Researcher: The target is a bacterial stress-response A/B barrel domain-containing protein, possibly one domain of it. The site is a helical surface with adjoining loops, and the binder is a nanobody, numbered sequentially rather than by an antibody scheme.

Target: MFSHVVIFWTDPTNPKSADLLIEGAKKYLVPIPGVKMFHIGKMVGSHRPVVDQTYQVALNLVFENKQQQDDYQVHPLHVEFVEKVFKPNCKKVVVYDFA

Starting nanobody: ELQLVESGGGLVQAGGSLTVSCAASGRTSSIRFMGWSRQAPGKERELVAGISSRGYLYYADTVKGRFTISRDNAKNTLYLQMNSLKPEDTAMYYCAAYVRRRGGRVKEYWGQGTQVTVSG

Modelled complex:
Amino acid sequence: MFSHVVIFWTDPTNPKSADLLIEGAKKYLVPIPGVKMFHIGKMVGSHRPVVDQTYQVALNLVFENKQQQDDYQVHPLHVEFVEKVFKPNCKKVVVYDFA
Amino acid sequence: ELQLVESGGGLVQAGGSLTVSCAASGRTSSIRFMGWSRQAPGKERELVAGISSRGYLYYADTVKGRFTISRDNAKNTLYLQMNSLKPEDTAMYYCAAYVRRRGGRVKEYWGQGTQVTVSG
Repeated sequence: MFSHVVIFWTDPTNPKSADLLIEGAKKYLVPIPGVKMFHIGKMVGSHRPVVDQTYQVALNLVFENKQQQDDYQVHPLHVEFVEKVFKPNCKKVVVYDFA
Repeated sequence: ELQLVESGGGLVQAGGSLTVSCAASGRTSSIRFMGWSRQAPGKERELVAGISSRGYLYYADTVKGRFTISRDNAKNTLYLQMNSLKPEDTAMYYCAAYVRRRGGRVKEYWGQGTQVTVSG
């Protein structure tokens, strides 16, 4: 199993950016083969200091292996997501990959 | 330079079948994904089928069970067999190849397209 976690800081000047990001991720990324688990959602607030609450959207993907994650990154639908959804709606991204 | 040449388009009656081909030449060893995208007048281009360099397949829901993509690596040729064609499959069909560049960027190469027209 290979986990790919993406943390997005969306564009604060457009209040719809988080919704557009989520909609676009579902449209373009869900159909890509090799994804075992797909979960995307908005940041959930907490009073605990250890909980990072500075981002807006998180995406959690699980692949069968690293190879399928590599193939995912070059997939044409992933390219479209980056150009049409990510770039217009996000100002910062951080990725955590683990297996 | 990588070049893609499509062929096999034409007019076919609804319910019929057609195969389109895409011959790749030049620097083909760097291709990570090849596929077919289609564009009807007034609509956005959509990816309908593809195959990764490792053999993983993609099909759009609108064509699943009707279209079959295959590749002959010895000839660097991509095929799309289209069965049970519907008028809504009428479009210009473009072959595309996707190459990973330095820094993780993806470069796209496109053919000129071949017209598929489904009557009836």

Modeller: All structures and outcomes here come from computation rather than measurement. At the start, the binder's Phe33, Leu47, Tyr58, Tyr98 and Val106 cover a largely nonpolar patch running from target Val74 to Val79. Binder Arg32 and Arg54 form salt bridges with target Asp71, and binder Glu44 pairs with target Lys84.

Researcher: What happens with Tyr58Leu and Tyr98Ala? Tyr58 lies against target Pro31, His75 and Leu77, and Tyr98 against target Pro76.

Modeller: Predicted binding is reduced, and the variant cannot be placed reliably. Aromatic rings stack well on prolines, so losing them probably hurts, though neither edit is isolated. The start remains the running best.

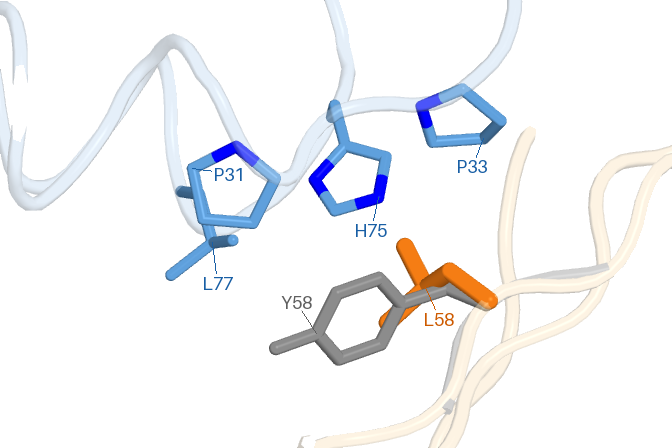
Tyr58Leu overlaid on the earlier pose, with the old side chain gray, the new one orange, and target Pro31, Pro33, His75 and Leu77 blue. Here and below, any dashes link polar atoms that lie close in one sampled model; some don't hold up in repeat predictions, and the text doesn't count them.

Researcher: And Arg54Tyr with Arg100Pro? Besides its salt bridge, Arg54 touches and hydrogen-bonds to target Gln67. Arg100 hydrogen-bonds to target Gln73 and touches Val74.

Modeller: Predicted binding is essentially unchanged, so neither is kept. Tyr54 retains the Gln67 contacts and Pro100 still meets Val74. The Asp71 salt bridge and Gln73 bond go, and the contacts don't explain why that costs so little.

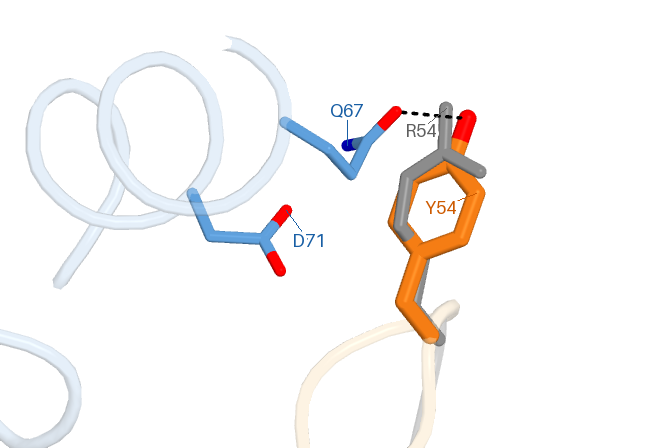
Arg54Tyr beside target Gln67 and Asp71.

Researcher: What about Arg54Tyr alone, at those same Gln67 and Asp71 contacts?

Modeller: It underperforms in silico and is dropped, with no dependable pose. Losing the salt bridge may matter in this background, and the previous trial suggests that Pro100 somehow offsets the cost.

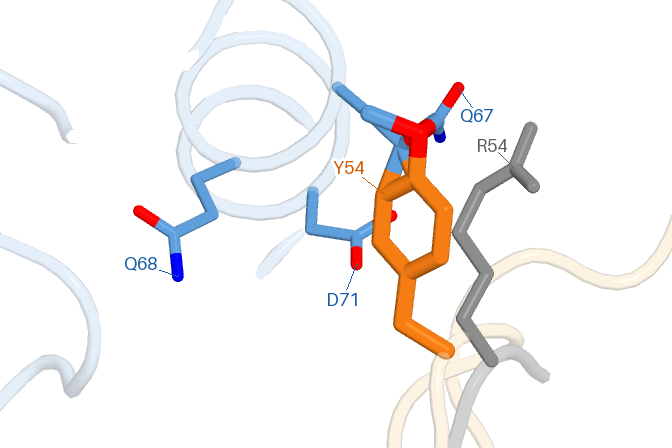
Arg54Tyr near target Gln67, Gln68 and Asp71.

Researcher: How does Tyr98Asp fare, replacing the ring on target Pro76?

Modeller: It is predicted to destabilize the complex, so Tyr98 stays. The new contacts are uncertain, but a short, charged side chain is probably a poor partner for proline's nonpolar ring.

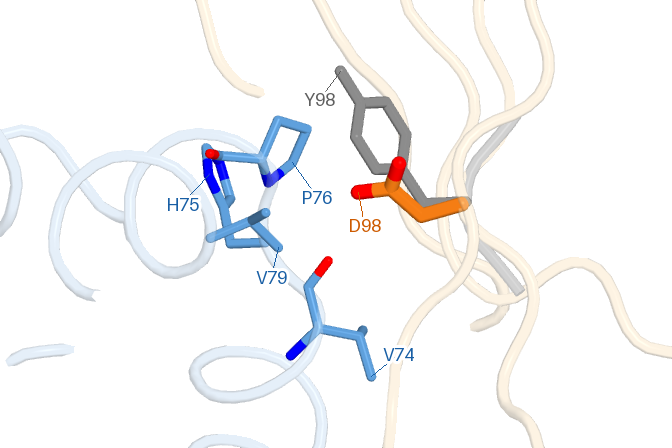
Tyr98Asp overlaid on the earlier pose, by target Val74, His75, Pro76 and Val79.

Researcher: Take Phe33Trp with Val106Ile. Phe33 rests on target His75 and Pro76, and Val106 on target Val74 and Val79.

Modeller: The modelled interface deteriorates, no clear binding mode emerges, and both are discarded. Each adds bulk, so either might crowd a close fit.

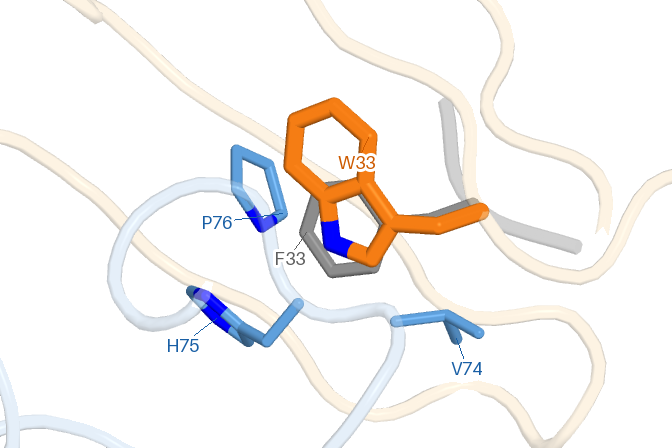
Phe33Trp beside target Val74, His75 and Pro76.

Researcher: Suppose Arg54Tyr comes with Gly104Ala. Arg54 still meets target Gln67 and Asp71, while Gly104 in CDR3 has no lasting target contact.

Modeller: The pair is inferior by the score and is set aside, its placement unresolved. Ala104 evidently fails to rescue Tyr54, though its own effect is unknown.

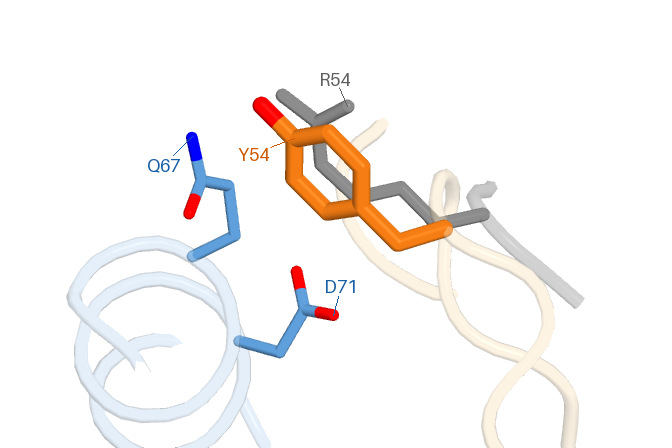
Arg54Tyr with target Gln67 and Asp71.

Researcher: What of Phe33Leu and Ser52Thr? Phe33 covers target His75 and Pro76, and Ser52 in CDR2 only grazes target Asp71.

Modeller: Predicted binding is reduced, leaving the start as the running best. There is no trustworthy pose. Leucine may miss the flat contact that phenylalanine offers, but this trial cannot separate the edits.

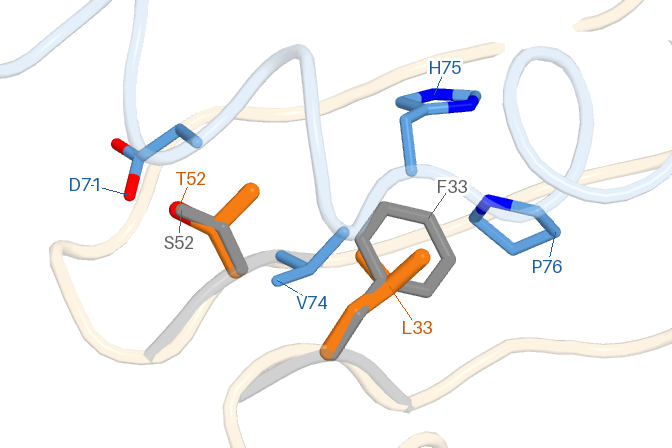
Phe33Leu and Ser52Thr overlaid on the earlier pose, near target Asp71, Val74, His75 and Pro76.

Researcher: And Tyr56Asp, where the CDR2 tyrosine leans on target Gln68?

Modeller: It outperforms the start in silico and becomes the running best. Asp56 sits near target Asp71, where like charges should repel, so the contacts don't explain the gain. Perhaps removing a bulky ring from this polar edge outweighs the repulsion.

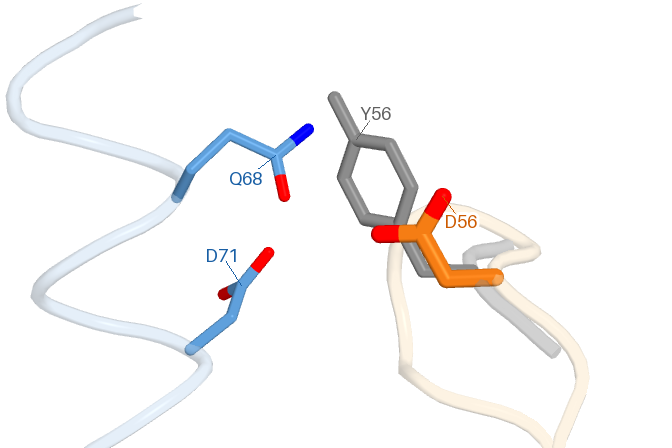
Tyr56Asp near target Gln68 and Asp71.

Researcher: With Asp56 in place, what does Arg100Pro do? Arg100 now hydrogen-bonds to target Gln73 and the Asp70 backbone, and touches Val74.

Modeller: Predicted binding is about the same, so Arg100 stays. Proline keeps only the Val74 contact. The arginine's hydrogen bonds may be worth little because water competes for the same groups.

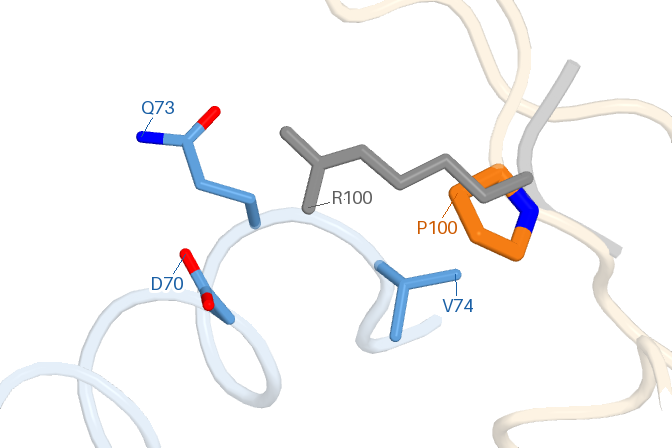
Arg100Pro beside target Asp70, Gln73 and Val74.

Researcher: Consider Arg54Tyr with Asp56Gln. In the running best, Arg54 only rests against target Gln67, and Asp56 is close to target Asp71.

Modeller: The modelled interface improves, and both carry forward. Tyr54 stays against Gln67. Gln56 touches target Pro33 and hydrogen-bonds to its backbone and to Gln68, while binder Ser52 gains a hydrogen bond to Asp71. Arg54 has no salt bridge to lose here, which may make it easier to replace, but neither edit can take sole credit.

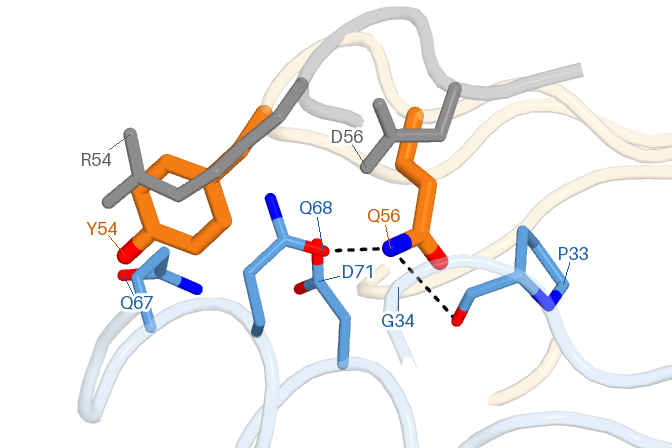
Asp56Gln and Arg54Tyr among target Pro33, Gly34, Gln67, Gln68 and Asp71.

Researcher: What follows from Phe33Trp and Gln56Phe? Phe33 sits on target His75 and Pro76, and Gln56 has those bonds to Pro33 and Gln68.

Modeller: Predicted binding is sharply reduced, and neither is kept. With no reliable structure, I can only infer that tryptophan is too large, that phenylalanine forfeits useful polar contacts, or both.

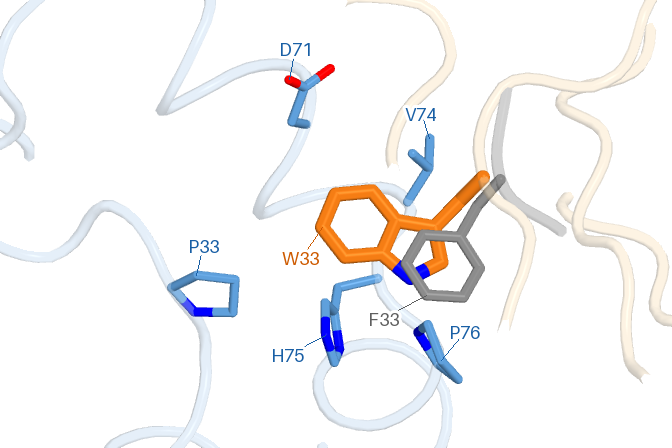
Phe33Trp with target Pro33, Asp71, Val74, His75 and Pro76.

Researcher: How about Ser52Thr with Arg100Pro? Ser52 hydrogen-bonds to target Asp71, and Arg100 bonds to target Gln73 and touches Val74.

Modeller: The pair is predicted to stabilize the complex and joins the running best. Thr52 nestles against Asp71, Pro100 against Val74, and binder Tyr98 now reaches target Val79. Threonine's extra methyl may improve packing while proline stiffens CDR3. Neither edit is isolated in this background.

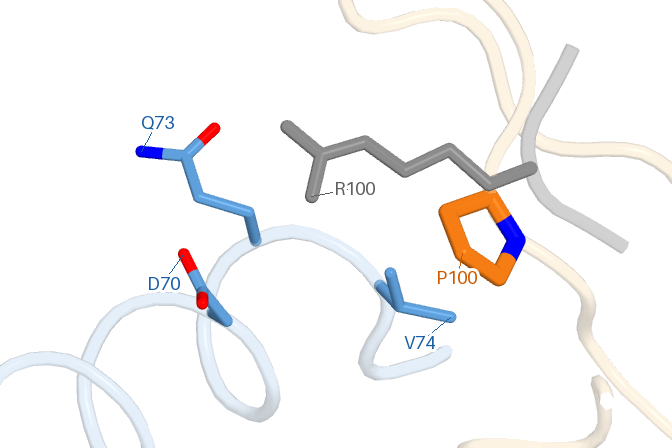
Arg100Pro near target Asp70, Gln73 and Val74.

Researcher: And Gln56Phe by itself? Gln56 now just touches target Pro33.

Modeller: It underperforms in silico, so glutamine stays. Phe56 spreads over target Pro33, Gly34 and Gln68, but wider contact need not help: the ring probably covers polar groups without offering them hydrogen bonds.

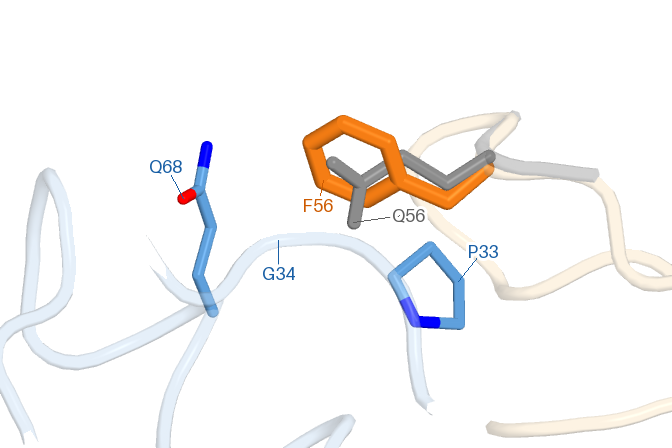
Gln56Phe beside target Pro33, Gly34 and Gln68.

Researcher: What do Thr52Gly and Val106Phe do? Thr52 contacts target Asp71, and Val106 meets target Val74 and Val79.

Modeller: The variant is far inferior by the score and is rejected, with no convincing placement. Glycine removes a side chain and may loosen CDR2, while phenylalanine may overfill the space by the target valines. Either could be responsible.

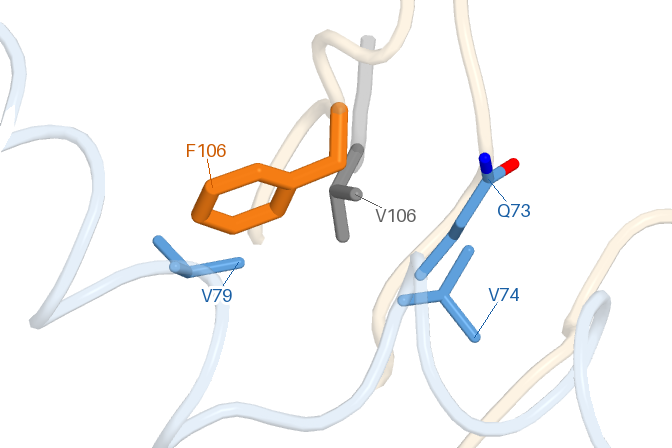
Val106Phe near target Gln73, Val74 and Val79.

Researcher: What about Tyr54Arg and Gln56Tyr, which restore the starting residues? Tyr54 lies on target Gln67, and Gln56 on target Pro33.

Modeller: The modelled interface deteriorates, and the running best stands. Arg54 touches Gln67 without recovering its salt bridge, and Tyr56 touches and hydrogen-bonds to target Gln68. The result fits a ring being unwelcome at binder position 56, although the arginine may contribute.

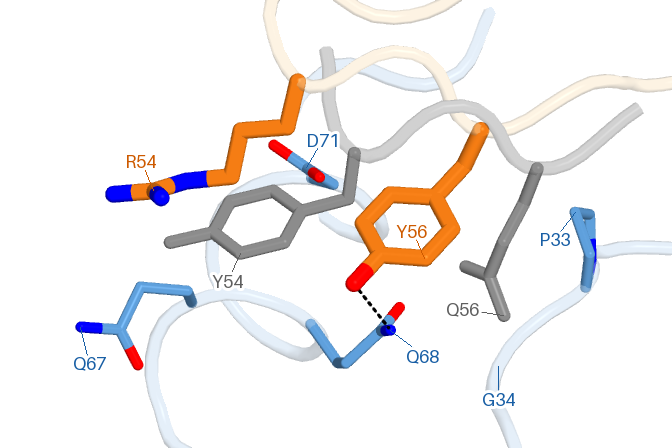
Gln56Tyr and Tyr54Arg among target Pro33, Gly34, Gln67, Gln68 and Asp71.

Researcher: And Gln56Asp, again changing the residue against target Pro33?

Modeller: Predicted binding is greatly improved, and the edit is kept. Asp56 holds the Pro33 contact and hydrogen-bonds to target Gln68. Binder Tyr54 now touches and hydrogen-bonds to target Asn65, and gains a backbone hydrogen bond to Asp71. The shorter side chain may let CDR2 settle closer. This also cautions against crediting glutamine for the earlier gain from Arg54Tyr with Asp56Gln.

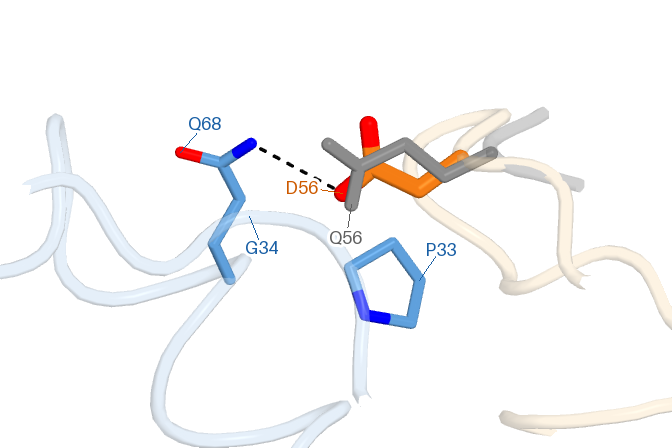
Gln56Asp beside target Pro33, Gly34 and Gln68.

Researcher: Which design is best overall?

Modeller: The one carrying Ser52Thr, Arg54Tyr, Tyr56Asp and Arg100Pro. It far outperforms the start in silico, and its interface is predicted with confidence.

Its sequence is: ELQLVESGGGLVQAGGSLTVSCAASGRTSSIRFMGWSRQAPGKERELVAGITSYGDLYYADTVKGRFTISRDNAKNTLYLQMNSLKPEDTAMYYCAAYVPRRGGRVKEYWGQGTQVTVSG

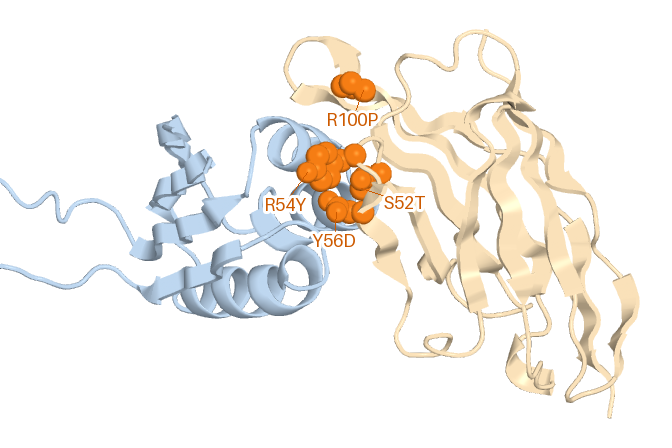
The whole final complex, with the target pale blue, the binder pale orange and side chains that differ from the start as orange spheres.

Researcher: So what does this target want from a binder?

Modeller: The predictions favor closely fitted hydrophobic cover around target Pro76. The binder's Phe33, Leu47 and Tyr98 meet that proline, its Tyr58 lies on target Pro31 and Leu77, and its Val106 on target Val74 and Val79. At binder position 100, proline's contact with Val74 appears sufficient.

On the polar side, they favor hydrogen-bond donors around target Asp71: a salt bridge from binder Arg32, with hydrogen bonds from Thr52, Ser53 and the Tyr54 backbone. Binder position 56 does best with a short, polar aspartate facing target Gln68. Tyr54 suits target Asn65, Gln67 and Gln68 in the company of the other edits, although alone it lowers predicted binding.

The predictions argue against aromatic rings at binder position 56 and aspartate at 98. More tentatively, since the evidence comes from paired edits, they disfavor resizing Phe33, enlarging Val106, removing the rings of Tyr58 and Tyr98 together, and placing glycine at 52.